The target was a nucleotidyltransferase from a Chloroflexota bacterium, possibly one domain of a longer protein: MTRLHTDHPLVQVETDLDGVPTLLRLNGVTHGEVGICNRWLVDDDWWREPVARHYYKLVTRDGLLCTVYLDEIRGTWHLERIFD
The starting binder was an antibody Fv, heavy chain then light chain: VH: QVQLQQSDAELVKPGASVKISCKASGYDFGRQALHWVKQKPEQGLEWIGYITQKSEKAKYNEKFKGKATLTADKSSSTAYMQLNSLTSEDSAVYFCKMLVHGYWGQGTTLTVSS VL: DIVMTQSQKFMSTSLGNRVSVTCKASQNVGDNVAWFQQKPGQSPKTLIYSNFFQGSGVPDRFTGSGSGTDFTLTINNVQSEDLAEYFCQQMIPSPFTFGGGTKLEIK

Co-folded model of the target and the binder:
């Protein structure tokens, strides 16, 4: 039931009016002034569990490099991974 | 500022079809699924389905398969819901909505009357 | 289908009080719950999404809590404009079902 986003915890992302991330809140810590390194779309239509995601590879001012995505169906943001 | 503007109220006869529109502004229309919800005073809110505008793929509540058809026109930033074979049970207020930032359309009242 | 149950259909309170609107899911939905406010004659407004995050322009006095199957919308310092109906919705498996609503009256 809750496995759609397995190992991808919820994260709060603020965006500009075009939906581009500007700020990331992770584990109670605010990471402002994000830079967009890359973006891509995943639109996988499996009969059981369709997936529509907009991925962003981000770098924060304090040096966090991570990938987040918007679940376009539910309107929720998720952390996919952090890079070392 | 995001706005969802729905088409005007409809008064229609049983057996007819209707097409309700929902136009988005202040947003990249293709970024989020647009959801449709039915509201009747005594039955509350029912989720009808969504459409992802970029791929134009729709997912439906089983209760509404065959009743509702969801489409989108990316060039006009407008989503549509067609309701077929109307009966009095389809009389309701219909909303479109986006979940991020919590925006709902103003609602479209459909009255199906002899 | 997951059934979302709001056991109290009506609640009454006084200005300045704290009220709790409850919602129970028939199966575990994690934190994938949203709360909506609907004033008479208006479209719903999103108050809370993902159980914890406030919607755009929503006052801090509205908070969500709980997890799994038991969820609570708390309204602190109730104001006269809080006269409305409140709905929960689960957002993880389709169909994305709503609770039956709780009408809040202000004495």
């Amino acid at each position: 039931m809750t496995r759609l986003h397995t190992d991808h915890p919820l994260v709060q992302v603020e965006t500009d009016l075009d939906g581009v991330p500007t700020l990331l809140r992770l584990n109670g810590v605010t990471h402002g002034e994000v830079g967009i390194c890359n973006r891509w779309l995943v639109d996988d239509d499996w009969w059981r569990e369709p997936v529509a995601r907009h991925y962003y590879k981000l770098v924060t001012r304090d040096g966090l490099l991570c990938t987040v995505y918007l679940d376009e169906i539910r309107g929720t943001w998720h952390l996919e991974r952090i890079f070392d | 500022q995001v706005q969802l503007q729905q088409s005007d109220a409809e008064l229609v006869k049983p057996g007819a079809s209707v097409k309700i529109s929902c136009k988005a502004s202040g947003y990249d229309f293709g970024r989020q699924a647009l959801h449709w919800v039915k509201q009747k005073p005594e039955q509350g809110l029912e989720w009808i389905g969504y459409i992802t505008q970029k791929s134009e793929k729709a997912k439906y509540n089983e209760k509404f398969k065959g009743k509702a058809t969801l489409t989108a026109d990316k060039s006009s930033s407008t989503a549509y819901m067609q309701l077929n074979s109307l009966t009095s049970e389809d009389s309701a207020v219909y909303f479109c909505k986006m979940l991020v930032h919590g925006y709902w359309g103003q609602g479209t009242t459909l009255t199906v009357s002899s | 289908d997951i059934v979302m149950t709001q056991s109290q259909k009506f609640m009454s309170t006084s200005l300045g009080n704290r009220v709790s609107v409850t919602c129970k899911a028939s199966q575990n939905v994690g934190d994938n719950v949203a709360w909506f406010q609907q004033k008479p004659g208006q479209s719903p407004k999103t108050l809370i999404y993902s159980n914890f995050f406030q919607g755009s322009g929503v006052p801090d006095r509205f908070t969500g809590s709980g997890s799994g199957t038991d969820f609570t919308l708390t309204i602190n310092n109730v104001q006269s404009e809080d006269l409305a109906e409140y709905f929960c919705q689960q957002m993880i498996p389709s169909p994305f079902t709503f609770g039956g609503g709780t009408k809040l009256e202000i004495k």

Residues are numbered sequentially along each chain as shown, not by an antibody scheme. Both the structures and the verdicts below were computed; the verdicts follow predicted interface scores, and no affinity was measured.

The site centred on the target loop Glu72-Ile73-Arg74. In the starting model, heavy Ala33 shared a backbone-to-backbone hydrogen bond with Glu72, while heavy His35, heavy Tyr50 and light Phe96 gathered around Ile73. The backbones of light Met91 and Ile92 both hydrogen-bonded to Arg74. To one side, the heavy chain reached the strand residues Leu41 and His54 through Lys54 and Arg31, and Lys57 formed a salt bridge with Asp45. To the other, light Ser50, Phe53 and Ile92 lay against the target's N-terminal stretch, chiefly Met1, Leu4, Leu10 and Gln12.

With light Gly30Arg/light Ile92Leu, the predicted affinity of the binder for the target stayed about where it was, and the incumbent was kept. Gly30, in CDR-L1, had only grazed Thr2; Arg30 formed a salt bridge with Glu49. In CDR-L3, Leu92 kept its backbone hydrogen bond to Arg74 but exchanged Met1 and Leu4 for Glu49. The whole pose shifted, which cost heavy Arg31 its hydrogen bond to His54 and heavy Lys54 its contact with Leu41, while heavy Lys59 gained a salt bridge with Asp45. The new charge pairs probably did little more than pay for what the shift gave up.

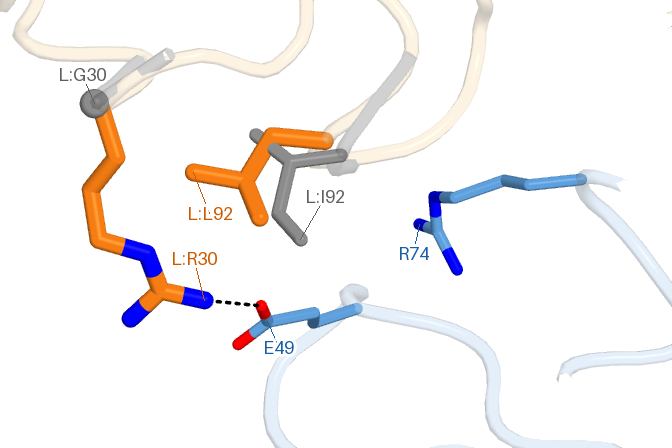
Light Ile92Leu and Gly30Arg near target Glu49 and Arg74, with the old side chains in gray, the new ones in orange and the target in blue; the old binder is laid onto the new pose. These views use one predicted model apiece and draw its polar contacts as dashes; some don't hold up in repeat predictions, and the text doesn't count them.

Heavy Gly30Thr/light Phe53Trp probably made no real difference to predicted binding, so the incumbent stood. Heavy residue 30, in CDR-H1, had no steady target contact before or after. In CDR-L2, Phe53 had rested on Gln12, and the larger Trp53 covered Leu10 as well. Against that, heavy Arg31 lost its hydrogen bond to His54. The extra aromatic surface may have been offset by that lost polar contact.

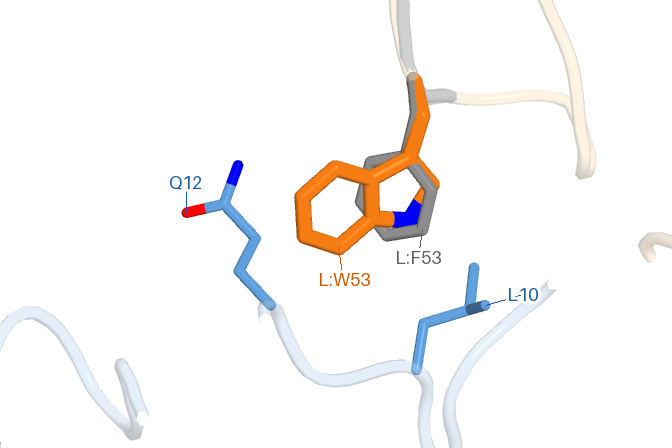
Light Phe53Trp beside target Leu10 and Gln12, with the old binder laid onto the new pose.

There was reason to expect that heavy Tyr50Trp/light Gln27Ile made binding to the target neither stronger nor weaker, and the incumbent remained in place. Heavy Tyr50, in CDR-H2, lay against Ile73; Trp50 kept that contact and added Pro50 of the target. Light residue 27 touched nothing steadily in either form. Heavy Lys54 lost its contact with Leu41. One large aromatic had replaced another, so the nonpolar contact with Ile73 was probably preserved in kind.

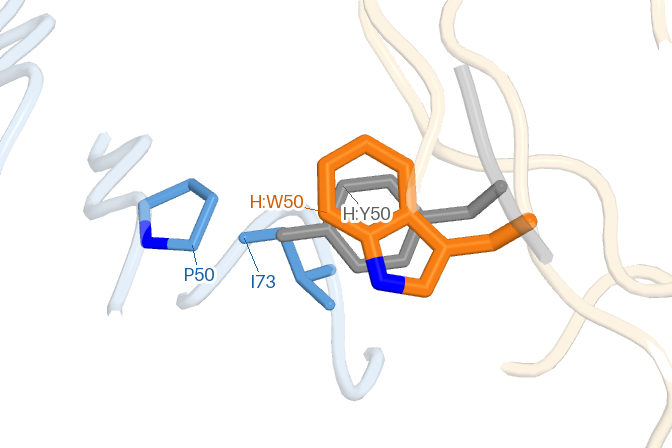
Heavy Tyr50Trp facing target Pro50 and Ile73.

Under heavy Arg31Tyr/heavy His101Lys, predicted affinity for the target went up, and this candidate became the incumbent. In CDR-H1, Arg31 had hydrogen-bonded to His54 and lain against it. Tyr31 gave up the hydrogen bond but rested on both Leu41 and His54. In CDR-H3, His101 had made no steady contact, and Lys101 only brushed Val13. An aromatic ring suits a surface shared by leucine and histidine, which may account for part of the gain, although the two mutations were never separated.

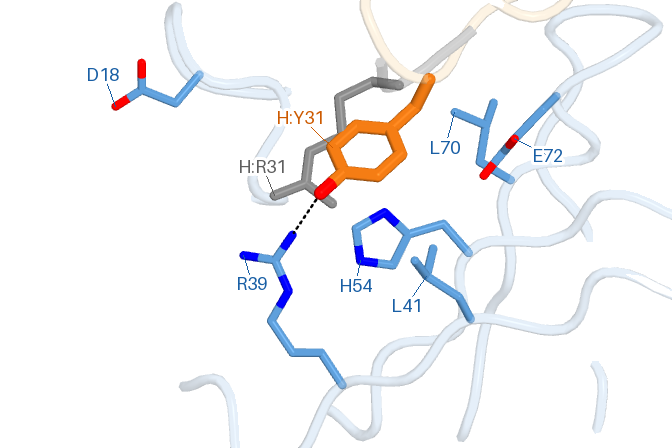
Heavy Arg31Tyr among target Asp18, Arg39, Leu41, His54, Leu70 and Glu72.

Once heavy Tyr50Phe/heavy Leu99Asn was introduced, the binder became a tighter one by prediction, and the pair was carried forward. Phe50 kept the contact with Ile73 and added Pro50. In CDR-H3, Leu99 had lain against Arg74; Asn99 did the same and also hydrogen-bonded through its side chain to the backbone of Ile73. Nearby, heavy Lys59 gained a hydrogen bond to the backbone of Arg48. A polar side chain could satisfy a backbone group that leucine could not, a likely contributor, but the pair cannot be divided.

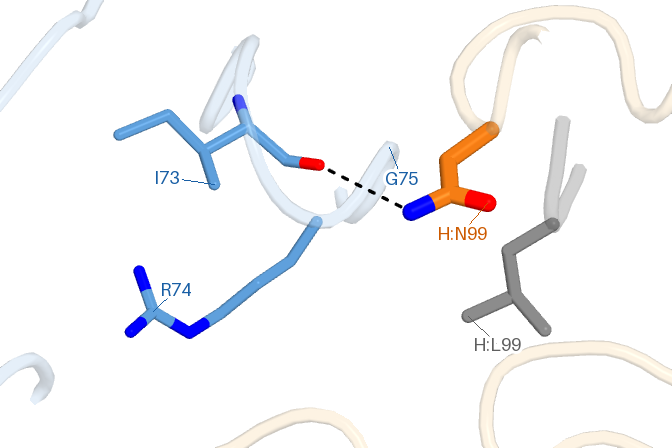
Heavy Leu99Asn beside target Ile73, Arg74 and Gly75.

With heavy Phe50Ser, the predicted affinity of the binder for the target fell sharply, and the incumbent was retained. This mutation was made alone. Phe50 had covered Pro50 and Ile73; with Ser50 the model no longer settled on a dependable binding arrangement, so its contacts cannot be read. Serine is small and polar, and most likely could not replace the nonpolar surface that phenylalanine had supplied there.

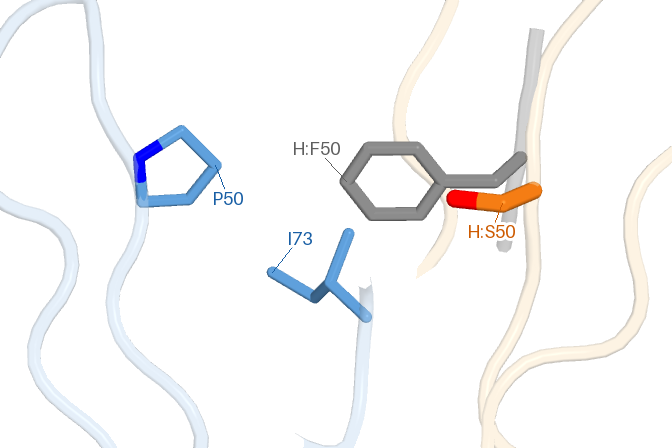
Heavy Phe50Ser at target Pro50 and Ile73.

Heavy Ala33Ser/light Asn32Leu probably impaired binding, by a plain margin in the prediction, and was not carried forward. Heavy Ser33 still touched Ile73, but the backbone-to-backbone hydrogen bond with Glu72 was gone. In CDR-L1, Asn32 had been idle, whereas Leu32 reached His5 and Leu10. Light Ile92 lost its contact with Leu4. The missing hydrogen bond may have outweighed the new leucine contacts, but the candidate does not show which mutation did the harm.

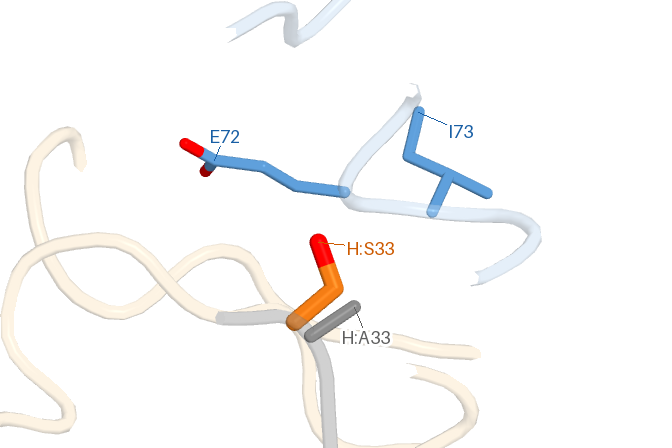
Heavy Ala33Ser next to target Glu72 and Ile73.

There was reason to expect that heavy Asn99Thr made binding to the target neither stronger nor weaker, and the incumbent stayed. Asn99 had hydrogen-bonded to the backbone of Ile73; Thr99 hydrogen-bonded to the backbone of Gly75 instead, and both rested on Arg74. Heavy Lys101 lost a hydrogen bond to Thr15, and heavy Ala33 and Lys57 each lost a lesser contact. Both side chains are small and can hydrogen-bond, which probably explains why one could stand in for the other.

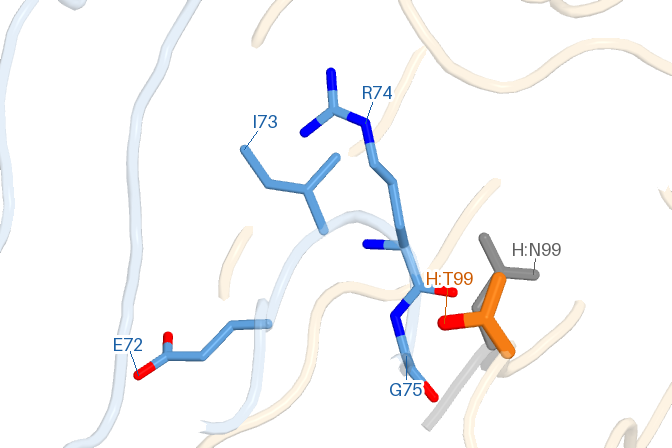
Heavy Asn99Thr near target Glu72, Ile73, Arg74 and Gly75.

Under heavy Phe50Asn/light Asn32Ser, predicted affinity for the target went down by a large margin, leaving the incumbent unchanged. Phe50 had covered Pro50 and Ile73, while Asn50 merely grazed Ile73. Light residue 32 had no steady contact in either form. The loss therefore probably lay mostly at heavy 50, where a polar side chain again replaced the aromatic ring, in line with the serine candidate.

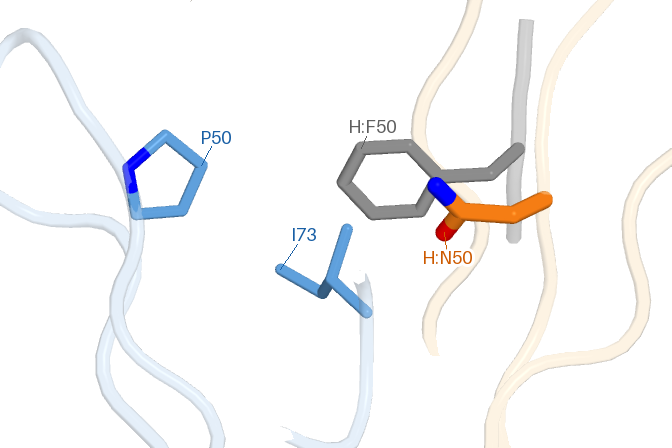
Heavy Phe50Asn facing target Pro50 and Ile73.

Once heavy Lys57Glu/light Ser50Asp was introduced, the binder became a far weaker one by prediction, and the incumbent held. Heavy Lys57, in CDR-H2, had formed a salt bridge with Asp45; Glu57 lost it and lay against Trp46. In CDR-L2, Asp50 kept Leu10 and added Thr76. Light Ile92 lost its contact with Leu4. Reversing the charge opposite an aspartate is the likeliest cause, though light Ser50Asp was not tested separately.

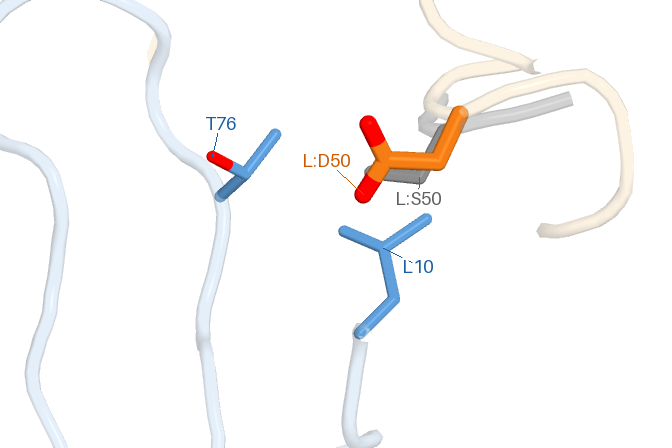
Light Ser50Asp beside target Leu10 and Thr76.

With heavy His35Arg/light Phe53Met, the predicted affinity of the binder for the target dropped steeply, and neither mutation was kept. Heavy His35, in CDR-H1, had hydrogen-bonded through its side chain to the backbone of Ile73 and rested on that residue. Light Phe53 had covered Val11 and Gln12. The new model gave no trustworthy placement for either replacement. A longer, charged arginine may have been hard to fit beside Ile73, but the share of each mutation remains unknown.

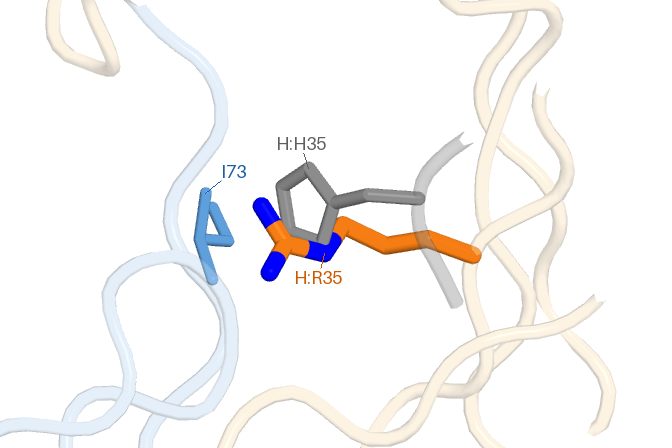
Heavy His35Arg at target Ile73.

Heavy Lys54Arg probably improved binding, by a plain margin in the prediction, and became part of the incumbent. Made alone, it can be credited with the gain. In CDR-H2, Lys54 had only lain against Leu41. Arg54 kept that contact, formed salt bridges with Asp43 and Glu72, and hydrogen-bonded to the backbone of Val42. The gain came even though heavy Lys101 lost its hydrogen bond to Thr15 and heavy Asp28 now sat close to the like-charged Asp18. Arginine's positive charge probably suited this acidic corner well.

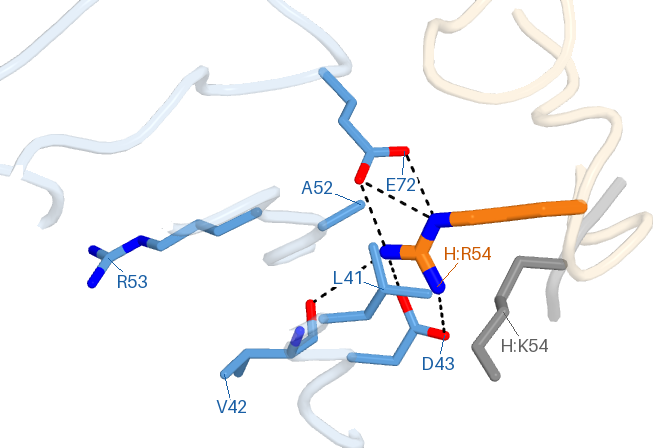
Heavy Lys54Arg among target Leu41, Val42, Asp43, Ala52, Arg53 and Glu72.

There was reason to expect that heavy Gly102His/light Met91Ile made binding to the target weaker, and the incumbent was kept. In CDR-H3, Gly102 had no steady contact and His102 only skimmed Gly75. In CDR-L3, Ile91 kept the backbone hydrogen bond to Arg74 but lost the side-chain contact with it. Farther off, heavy Asp28 lost its backbone-to-backbone hydrogen bond with Leu17. These losses fit a weaker prediction, but they do not show which mutation was responsible.

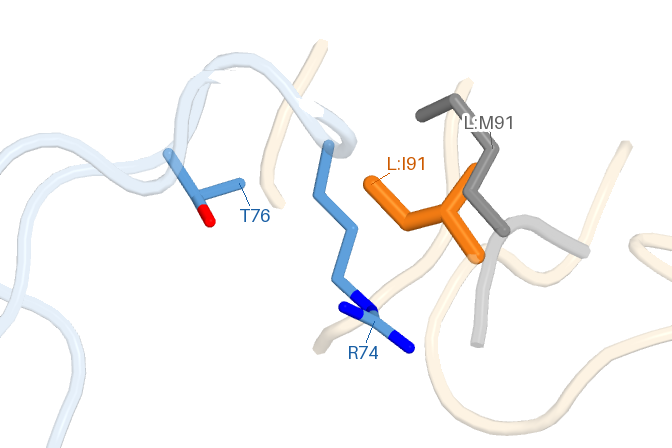
Light Met91Ile near target Arg74 and Thr76.

Under heavy Ala58Thr/light Ile92Tyr, predicted affinity for the target went down, so the candidate was set aside. Heavy residue 58, in CDR-H2, had no steady contact before or after. Light Ile92 had covered Thr2 and Leu4; Tyr92 kept Thr2 and the backbone hydrogen bond to Arg74 but lost Leu4. Heavy Tyr31 meanwhile gained a hydrogen bond to Arg39. The contacts do not fully explain the decline, since Leu92 had also lost Leu4 without a clear penalty, albeit in a shifted pose.

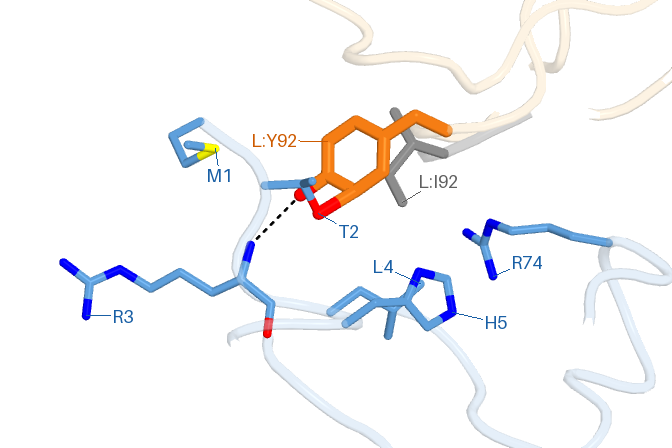
Light Ile92Tyr among target Met1, Thr2, Arg3, Leu4, His5 and Arg74.

Once heavy Tyr27Val/heavy Arg54Ala was introduced, the binder became a weaker one by prediction, and the incumbent was not replaced. In CDR-H1, Tyr27 had rested on Leu17 and Gly19, while Val27 hardly met Leu17. Ala54 lost both salt bridges and the hydrogen bond to the backbone of Val42, leaving only a faint touch on Leu41. Losing the positive charge probably mattered, given the earlier gain from arginine alone, but the part played by Tyr27 was not isolated.

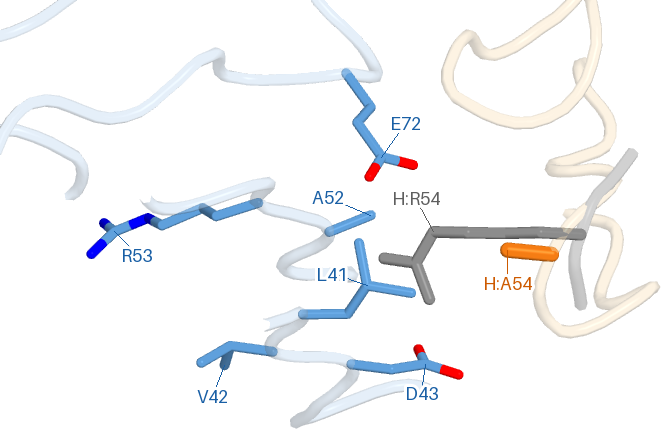
Heavy Arg54Ala among target Leu41, Val42, Asp43, Ala52, Arg53 and Glu72.

The overall best was the candidate that introduced heavy Lys54Arg, which also carried heavy Arg31Tyr, His101Lys, Tyr50Phe and Leu99Asn. It was predicted to bind far better than the starting design, with moderate confidence in its modelled interface: VH: QVQLQQSDAELVKPGASVKISCKASGYDFGYQALHWVKQKPEQGLEWIGFITQRSEKAKYNEKFKGKATLTADKSSSTAYMQLNSLTSEDSAVYFCKMNVKGYWGQGTTLTVSS VL: DIVMTQSQKFMSTSLGNRVSVTCKASQNVGDNVAWFQQKPGQSPKTLIYSNFFQGSGVPDRFTGSGSGTDFTLTINNVQSEDLAEYFCQQMIPSPFTFGGGTKLEIK

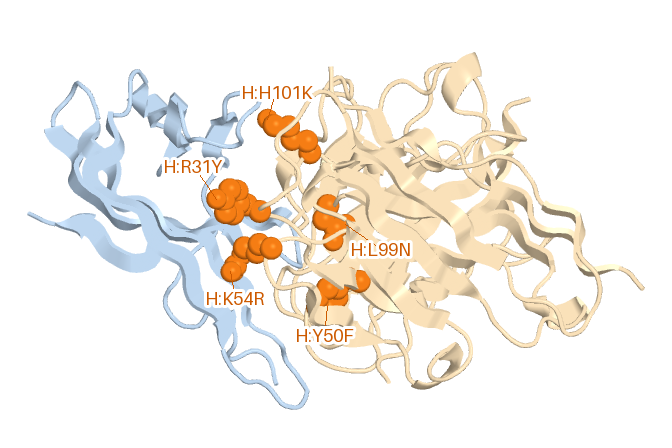
The whole final complex, with the target in pale blue, the binder in pale orange and the side chains that differ from the start as orange spheres.

For this target, the predictions favored a binder built around Ile73 and its neighbors. Heavy 50 needed a large aromatic side chain: phenylalanine sat in the best design and tryptophan matched tyrosine, whereas serine and asparagine were heavily penalized. Heavy 54 favored arginine, whose charge met Asp43 and Glu72. Heavy 99 favored a small side chain able to hydrogen-bond to the loop backbone, and asparagine and threonine served about equally. Tyrosine at heavy 31 was a promising partner for Leu41 and His54, though its benefit was never separated from that of Lys101.

Other positions were best left alone, with less certainty because their mutations came in pairs. The predictions favored keeping heavy Ala33 and His35 against the Glu72-Ile73 loop, a positive charge at heavy 57 opposite Asp45, and heavy Tyr27 near Leu17. On the light chain, they favored keeping Met91 beside Arg74 and a mid-sized aliphatic side chain at 92, where leucine was tolerated and tyrosine came with a loss. An aromatic at light 53 was a safe choice, since tryptophan did as well as phenylalanine. The main things to avoid were small or polar side chains at heavy 50 and, more tentatively, negative charge facing the target's acidic residues.